Q: What is the starting design, and how does it sit on its target?

A: It is a 74-residue minibinder against a putative pyridoxamine 5'-phosphate oxidase domain-containing protein from Actinomycetota. All structures and binding effects here are model predictions, and experiments might show otherwise.

Target: MSVRIDPTQVAGAVARRPFAYVITVSSDDGPHVRAVVAQWLGESFVARVGRRTTNNVEETGTATIVWPPLSVGERRHEYDDHTVIADCSAKCRDNGDSHELTAKPKGAVWHRPAK

Starting binder: SEDERERQFFAVLALVRALPPVREQRRSGRRLDDFDREVEEAYRRERDRRVSLREFQRIVERLGRRFGIDIEFD

Computed backbone of the complex, before any changes:
């Protein structure tokens, strides 16, 4: 069960969440999952990623970012027990020994907790 | 720490339903809905055995292959 988040409000919705997962796909392989720290920078999230994420993003131009619920002891507000899932347009840049993902939310939801 | 470990395991449970093949298949097939249930059951079992996060991720990858999803954790 999911409740829509306006794409412009995703940064606020995840401000207290310490880390996320970036999910990317390719035509040849199944989903690849990488833990990241995603920082909001104007209109987009920025994260350090690796080669597999970069290659997938170069093929598809998309990424899904998942912020898990807050820990039980940190929950204070209504949706703190929900996962945030954002479908993003994405691009990557080579930054020497690392790759930088830039991801702009296009759609997002509060996803109800698993029980 | 115990709290951090539990949060990381819970995070893996939460992301399973966000996986593109799972989201795509739930409209047309029910096998991938069973996948997230199997992951949840595996979490409960492995929580009691206190396996590492990396070991749990490998278990999820193996379950994914049984359901036709080649998940790779980085």

The binder's first helix lays Ala11, Leu15, Ala18 and Leu19 over a hydrophobic target surface that includes Tyr21, Ile23, Val33 and Ile85. At the binder's tail, Glu72 and Asp74 pair with the target's backbone around Val33 and form salt bridges with its Arg52 and Arg34, respectively.

Q: What do L19K, P20S and D74S do together?

A: Predicted affinity falls, and the mutant has no reliable pose. In the parent sequence, Leu19 and Pro20 both rest on the target's Ile23. Polar replacements may suit that greasy surface poorly, and serine cannot keep Asp74's salt bridge.

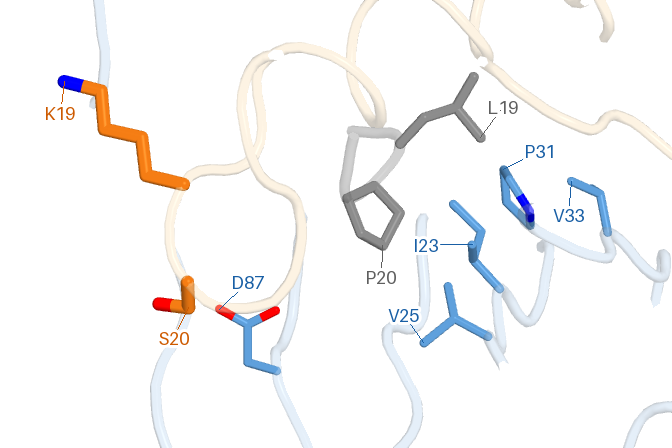
L19K and P20S overlaid on the parent pose near target Ile23, Val25 and Pro31, with old side chains gray, new ones orange and target residues blue. In every panel, a dashed line is a polar contact in that particular model; the description keeps to bonds found in a majority of the models.

Q: How about A14Y, P20N and F73L?

A: This mutant ranks lower, with its placement uncertain. Tyrosine may crowd the spot where Ala14 meets the target's Thr83, but the other changes also alter packing, against its Ile23, Val25 and Val33.

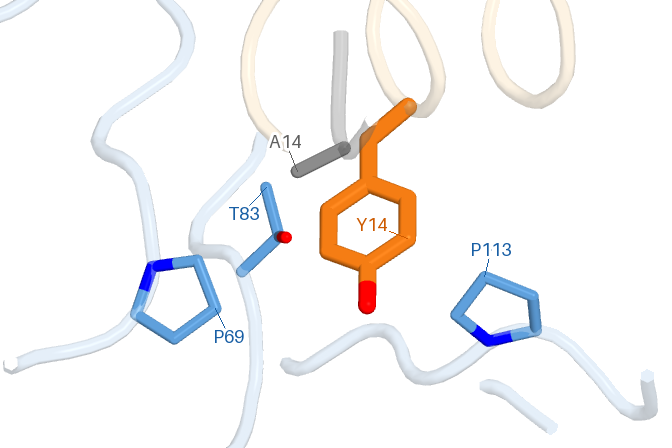
A14Y with target Pro69, Thr83 and Pro113.

Q: And F10Y, P20R and I71Q?

A: Predicted binding is greatly reduced, and no dependable pose emerges. Phe10 lies on the target's Pro69, Pro20 on its Ile23 and Val25, and Ile71 grazes its Val33. Each change adds polarity at a nonpolar contact, a plausible cost.

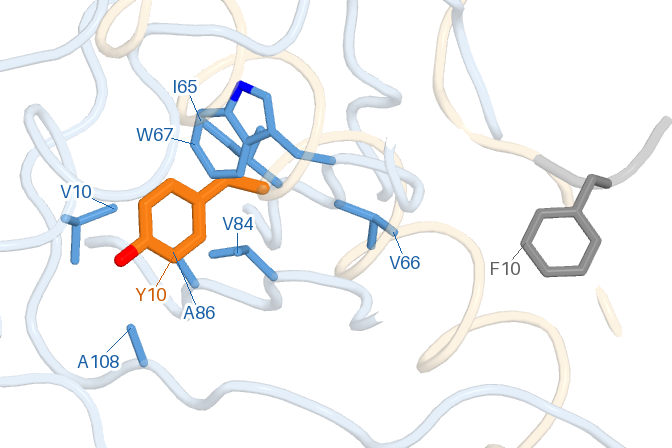
F10Y overlaid on the parent pose, with target Val66, Trp67 and Val84.

Q: What follows from R7H, L15F and R44S?

A: They are predicted to impair binding, leaving the pose unclear. Arg7 leans on the target's Phe19 and Ser71, while Arg44 is peripheral. Leu15 sits against the target's Tyr21 and Val33, where a rigid ring may fit badly.

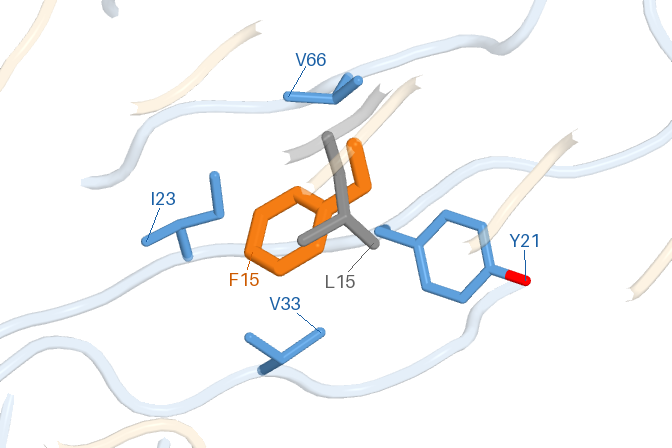
L15F among target Tyr21, Ile23, Val33 and Val66.

Q: What about D74Y alone?

A: Predicted affinity falls, and the binder cannot be placed reliably. Asp74 packs against the target's His32 and pairs with its Arg34. Tyrosine removes the charge and adds bulk, and either could matter.

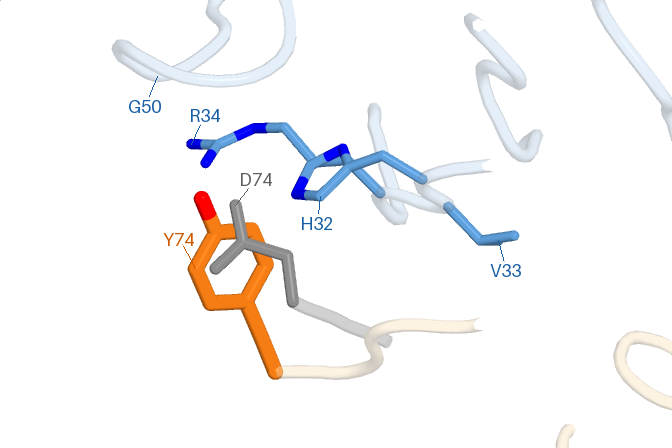
D74Y overlaid on the parent pose beside target His32, Val33 and Arg34.

Q: How do V12L, L15F and E40A fare?

A: The mutant is predicted to bind worse, with no trustworthy pose. Val12 and Glu40 only brush the target, at its Tyr21 and Lys115. Suspicion therefore returns to the ring replacing Leu15, though that change is not isolated.

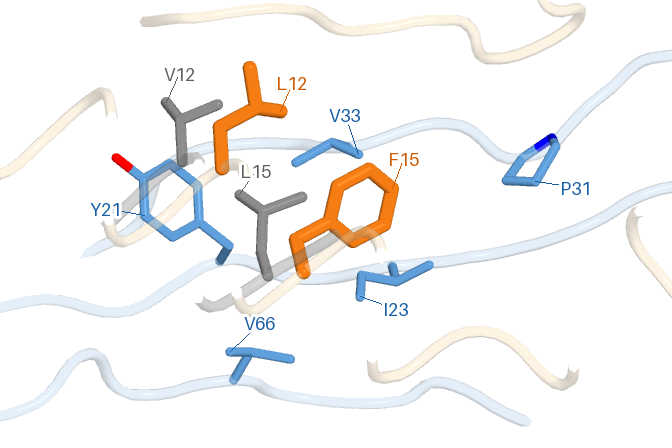
L15F and V12L near target Tyr21, Ile23 and Val33.

Q: What happens with R23Y, I71T and E72S?

A: This combination ranks far lower, and its pose is unresolved. It removes the charges that link Arg23 to the target's Asp87 and Glu72 to its Arg52. Those losses, plus a more polar neighbor in Thr71, could loosen both loop and strand.

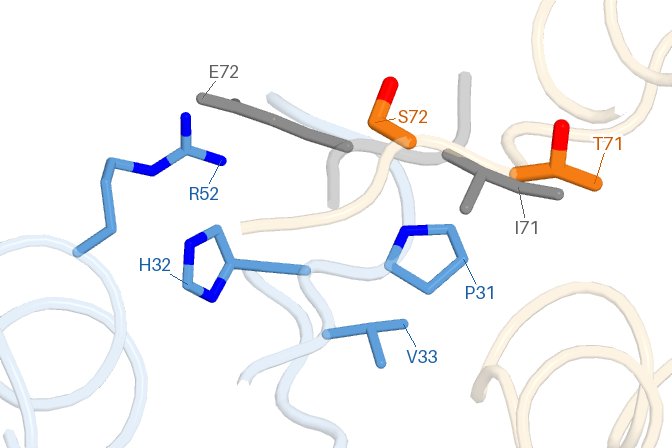
E72S and I71T overlaid on the parent pose by target Pro31, His32, Val33 and Arg52.

Q: And D74S by itself?

A: Predicted binding is essentially unchanged, and the parent sequence stays. The salt bridge to the target's Arg34 goes, but serine hydrogen-bonds to its His32 and keeps the backbone pairing with its Val33. A small polar residue apparently compensates here.

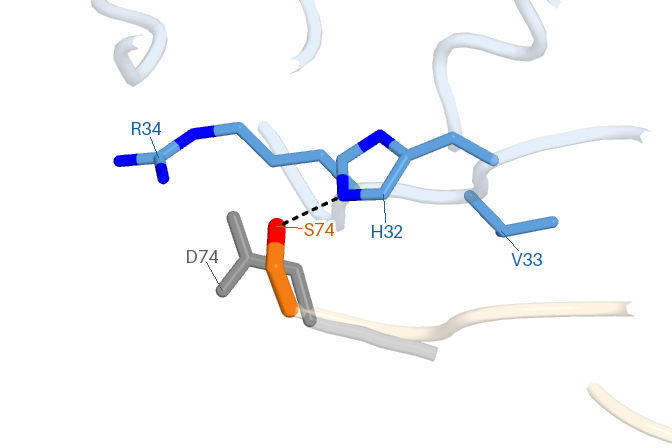
D74S beside target His32, Val33 and Arg34.

Q: What do I69M, E72Y and D74Y give?

A: Predicted affinity falls, without a clear pose. Methionine alters the contact with the target's Pro31, and the tyrosines remove the acids facing its Arg52 and Arg34. D74Y already ranks lower alone, so it may be explanation enough.

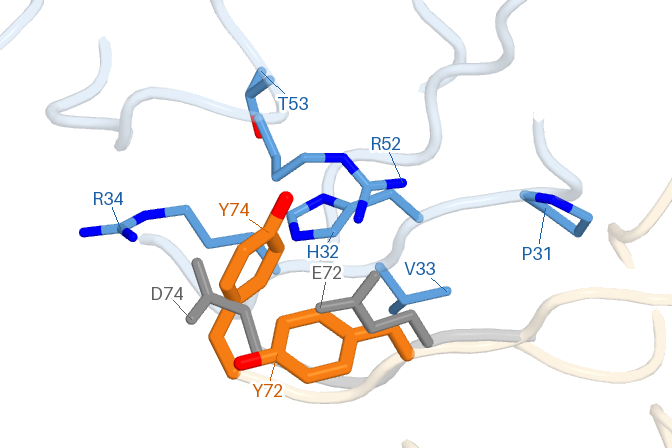
D74Y and E72Y overlaid on the parent pose near target His32, Arg34 and Arg52.

Q: How about D3E, F10Y and P20L?

A: The mutant ranks lower, and its position is in doubt. Asp3 hardly reaches the target, while Tyr10 adds a hydroxyl near the target's Pro69. Leucine keeps position 20 hydrophobic, so proline's backbone shape may matter, though the changes cannot be separated.

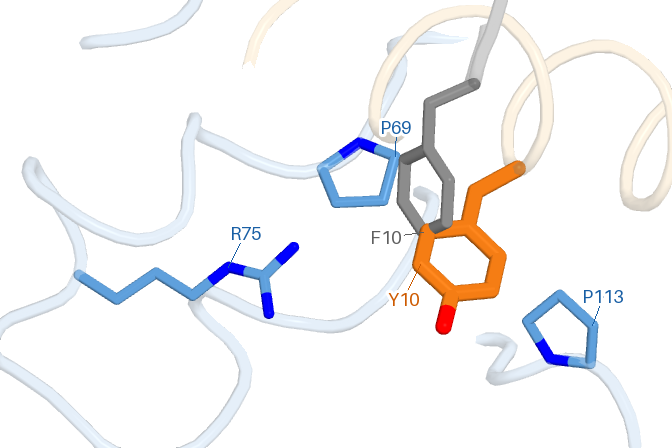
F10Y near target Pro69, Arg75 and Pro113.

Q: And F10E, P20F and D74Q?

A: These are predicted to impair binding, and no settled pose results. Glutamate swaps the ring on the target's Pro69 for a charge, phenylalanine brings bulk toward its Ile23, and glutamine cannot form a salt bridge with its Arg34. Any could contribute.

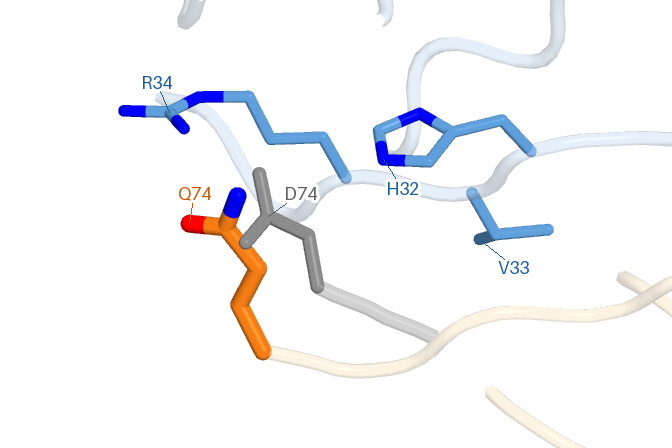
D74Q overlaid on the parent pose beside target His32, Val33 and Arg34.

Q: What does R17Q do?

A: Predicted affinity rises, and this becomes the parent sequence. Arg17 simply rests on the target's His111, whereas glutamine hydrogen-bonds to it and to the backbone of Ala114, and packs against Pro113. The shorter, neutral amide seems to fit this stretch of the target well, although binder Ala11 leaves target Phe19 and binder Ala14 leaves target Thr83.

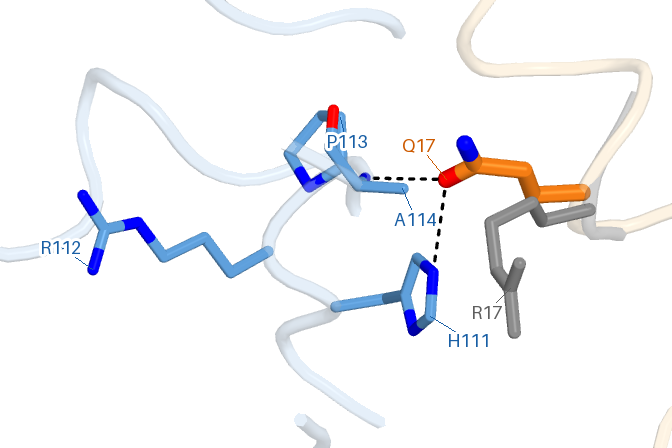
R17Q with target His111, Pro113 and Ala114.

Q: What about D74S in this background?

A: Now predicted binding is reduced. Serine makes no lasting contact to replace aspartate's hold on the target's His32, Val33 and Arg34, and binder Glu72 loses its backbone bond to target Pro31. Some extra helix packing evidently cannot compensate. A change tolerated in one parent can be costly in another.

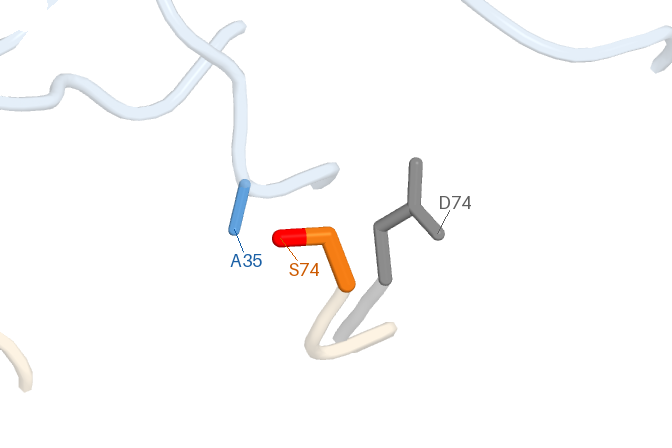
D74S near target Ala35, with the old binder overlaid on the new pose.

Q: How do R7V, L15Y and I71V fare?

A: The mutant is predicted to bind worse, in a different pose. Position 7 moves from the target's Phe19 to its Tyr21, position 15 trades Tyr21 for Pro31 while keeping Val33, and Val71 has no stable contact. The larger ring at 15 may displace the helix.

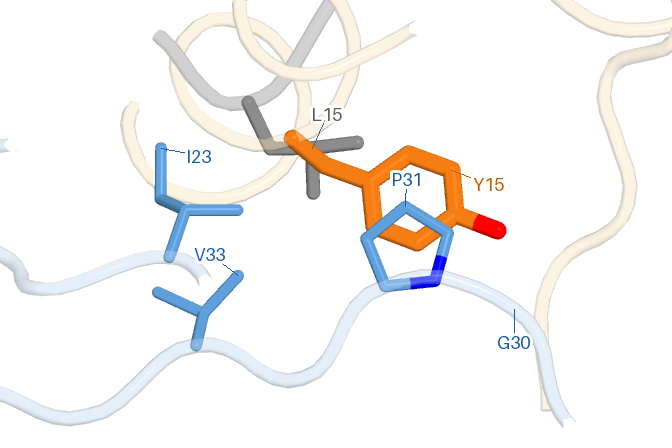
L15Y by target Ile23, Pro31 and Val33, with the old binder overlaid on the new pose.

Q: What comes of P21L, E24A and E40R?

A: Predicted binding is greatly improved, and all three are carried forward. Pro21 touches the target's Pro31, whereas leucine reaches its Ile85 and His111, plausibly burying more nonpolar surface. Ala24 skims the target's Val25, where glutamate has no lasting contact. Arg40 exchanges a salt bridge with the target's Lys115 for hydrogen bonds to the backbone of Ala114 and Lys115. Elsewhere, binder Phe10 gains target Lys115 and Gln17 loses its hydrogen bond to target His111. No single change can take the credit.

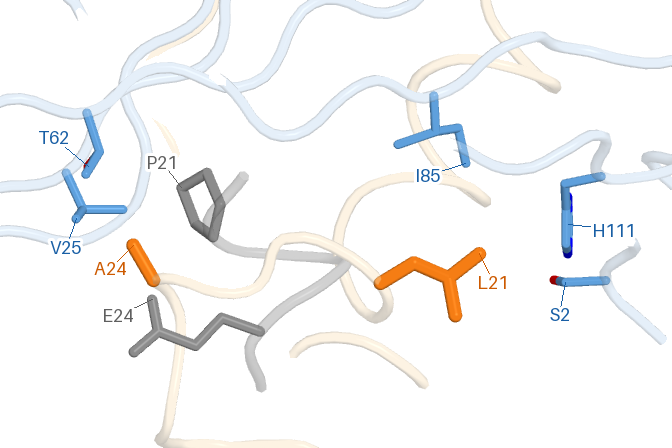
P21L and E24A with target Val25, Ile85 and His111, the old binder overlaid on the new pose.

Q: And V12K, A18L and F73L?

A: Predicted affinity falls sharply, and the pose becomes unreliable. Ala18 nestles against the target's Val66 and Ile85, probably leaving little room for leucine. Lys12 also puts a charge near the target's Tyr21, on which Phe73 packs in this parent.

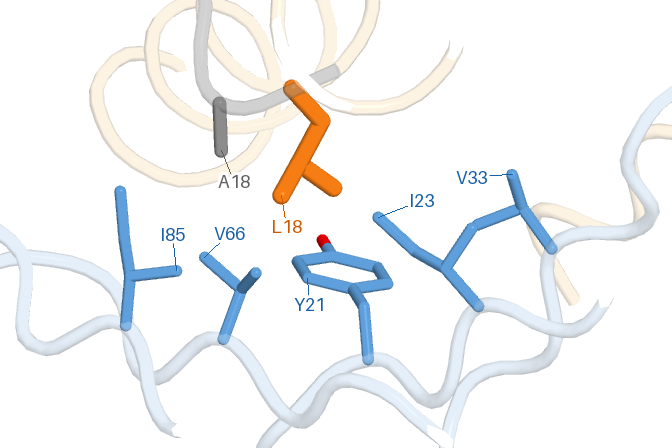
A18L among target Tyr21, Ile23, Val66 and Ile85.

Q: What do R7E, R23P and Q25L do?

A: They are predicted to improve binding, giving a new parent sequence. Position 7 keeps the target's Ser71 and swaps Phe19 for Val72. Pro23 packs against the target's Asp87, as arginine does in the parent, and may stiffen the loop. Leu25 keeps the target's Pro31 and adds Val25, a likely hydrophobic gain. Meanwhile, binder Gln8 and Ala11 leave target Phe19, and Phe10 leaves target Pro69.

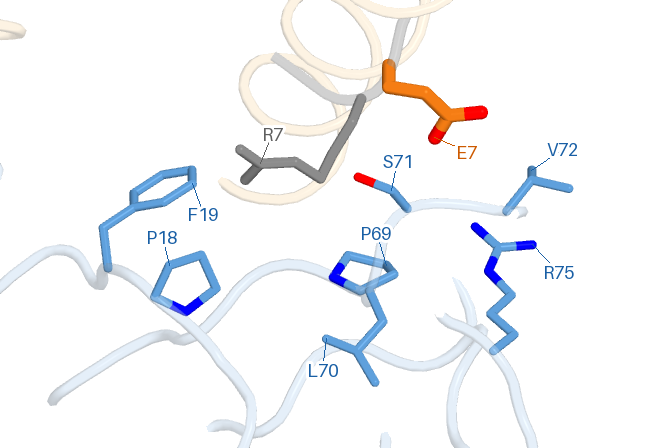
R7E near target Phe19, Ser71 and Val72.

Q: What about A11S?

A: It ranks about level, so the parent sequence stays. Serine sits against the target's Pro68 just as alanine does, suggesting that either small side chain fits.

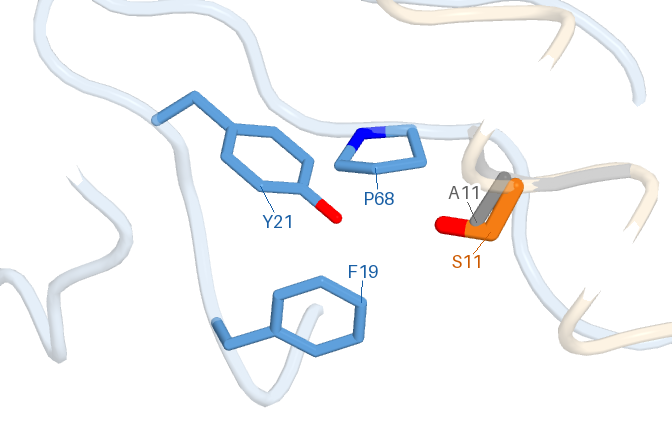
A11S with target Phe19, Tyr21 and Pro68.

Q: Which design ranks highest overall?

A: The one carrying R7E, R17Q, P21L, R23P, E24A, Q25L and E40R. It ranks far above the start, and its predicted interface is confident.

Final binder: SEDEREEQFFAVLALVQALPLVPALRRSGRRLDDFDREVREAYRRERDRRVSLREFQRIVERLGRRFGIDIEFD

Its tail has slid along the target: Asp70 now pairs with the target's Pro31, Val33 and Arg52, and Glu72 with its Val33, Ala35 and Arg34.

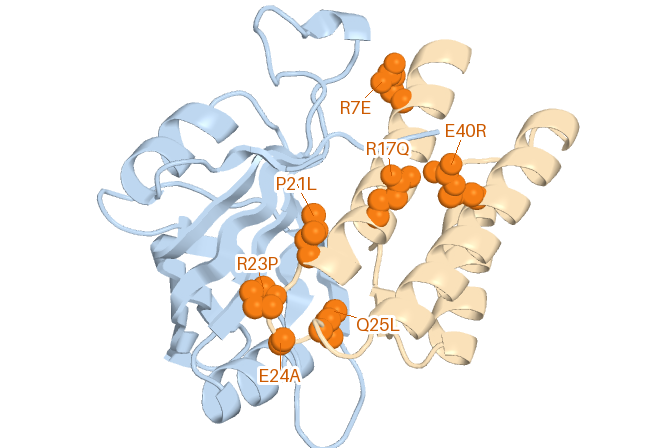
The final complex, with the target pale blue, the binder pale orange and side chains that differ from the start as orange spheres.

Q: So what does this target want from a binder?

A: The predictions favor aliphatic side chains at binder positions 15, 19, 21, 22 and 25, covering the target's Tyr21, Ile23, Val25, Val33 and Ile85, with Phe73 also against Tyr21. They favor small residues at 11, 14 and 18. Toward the target's Pro113 to Lys115, they favor Phe10 for packing and Gln17 and Arg40 for hydrogen bonds to its backbone. The tail does best as a paired strand, with acids at 70 and 72 facing the target's Arg52 and Arg34.

They disfavor rings at 15, bulk at 14 or 18, replacing Pro20 and stripping the tail's acids. Most of those cautions come from combined changes, and only R17Q is predicted to improve binding in isolation.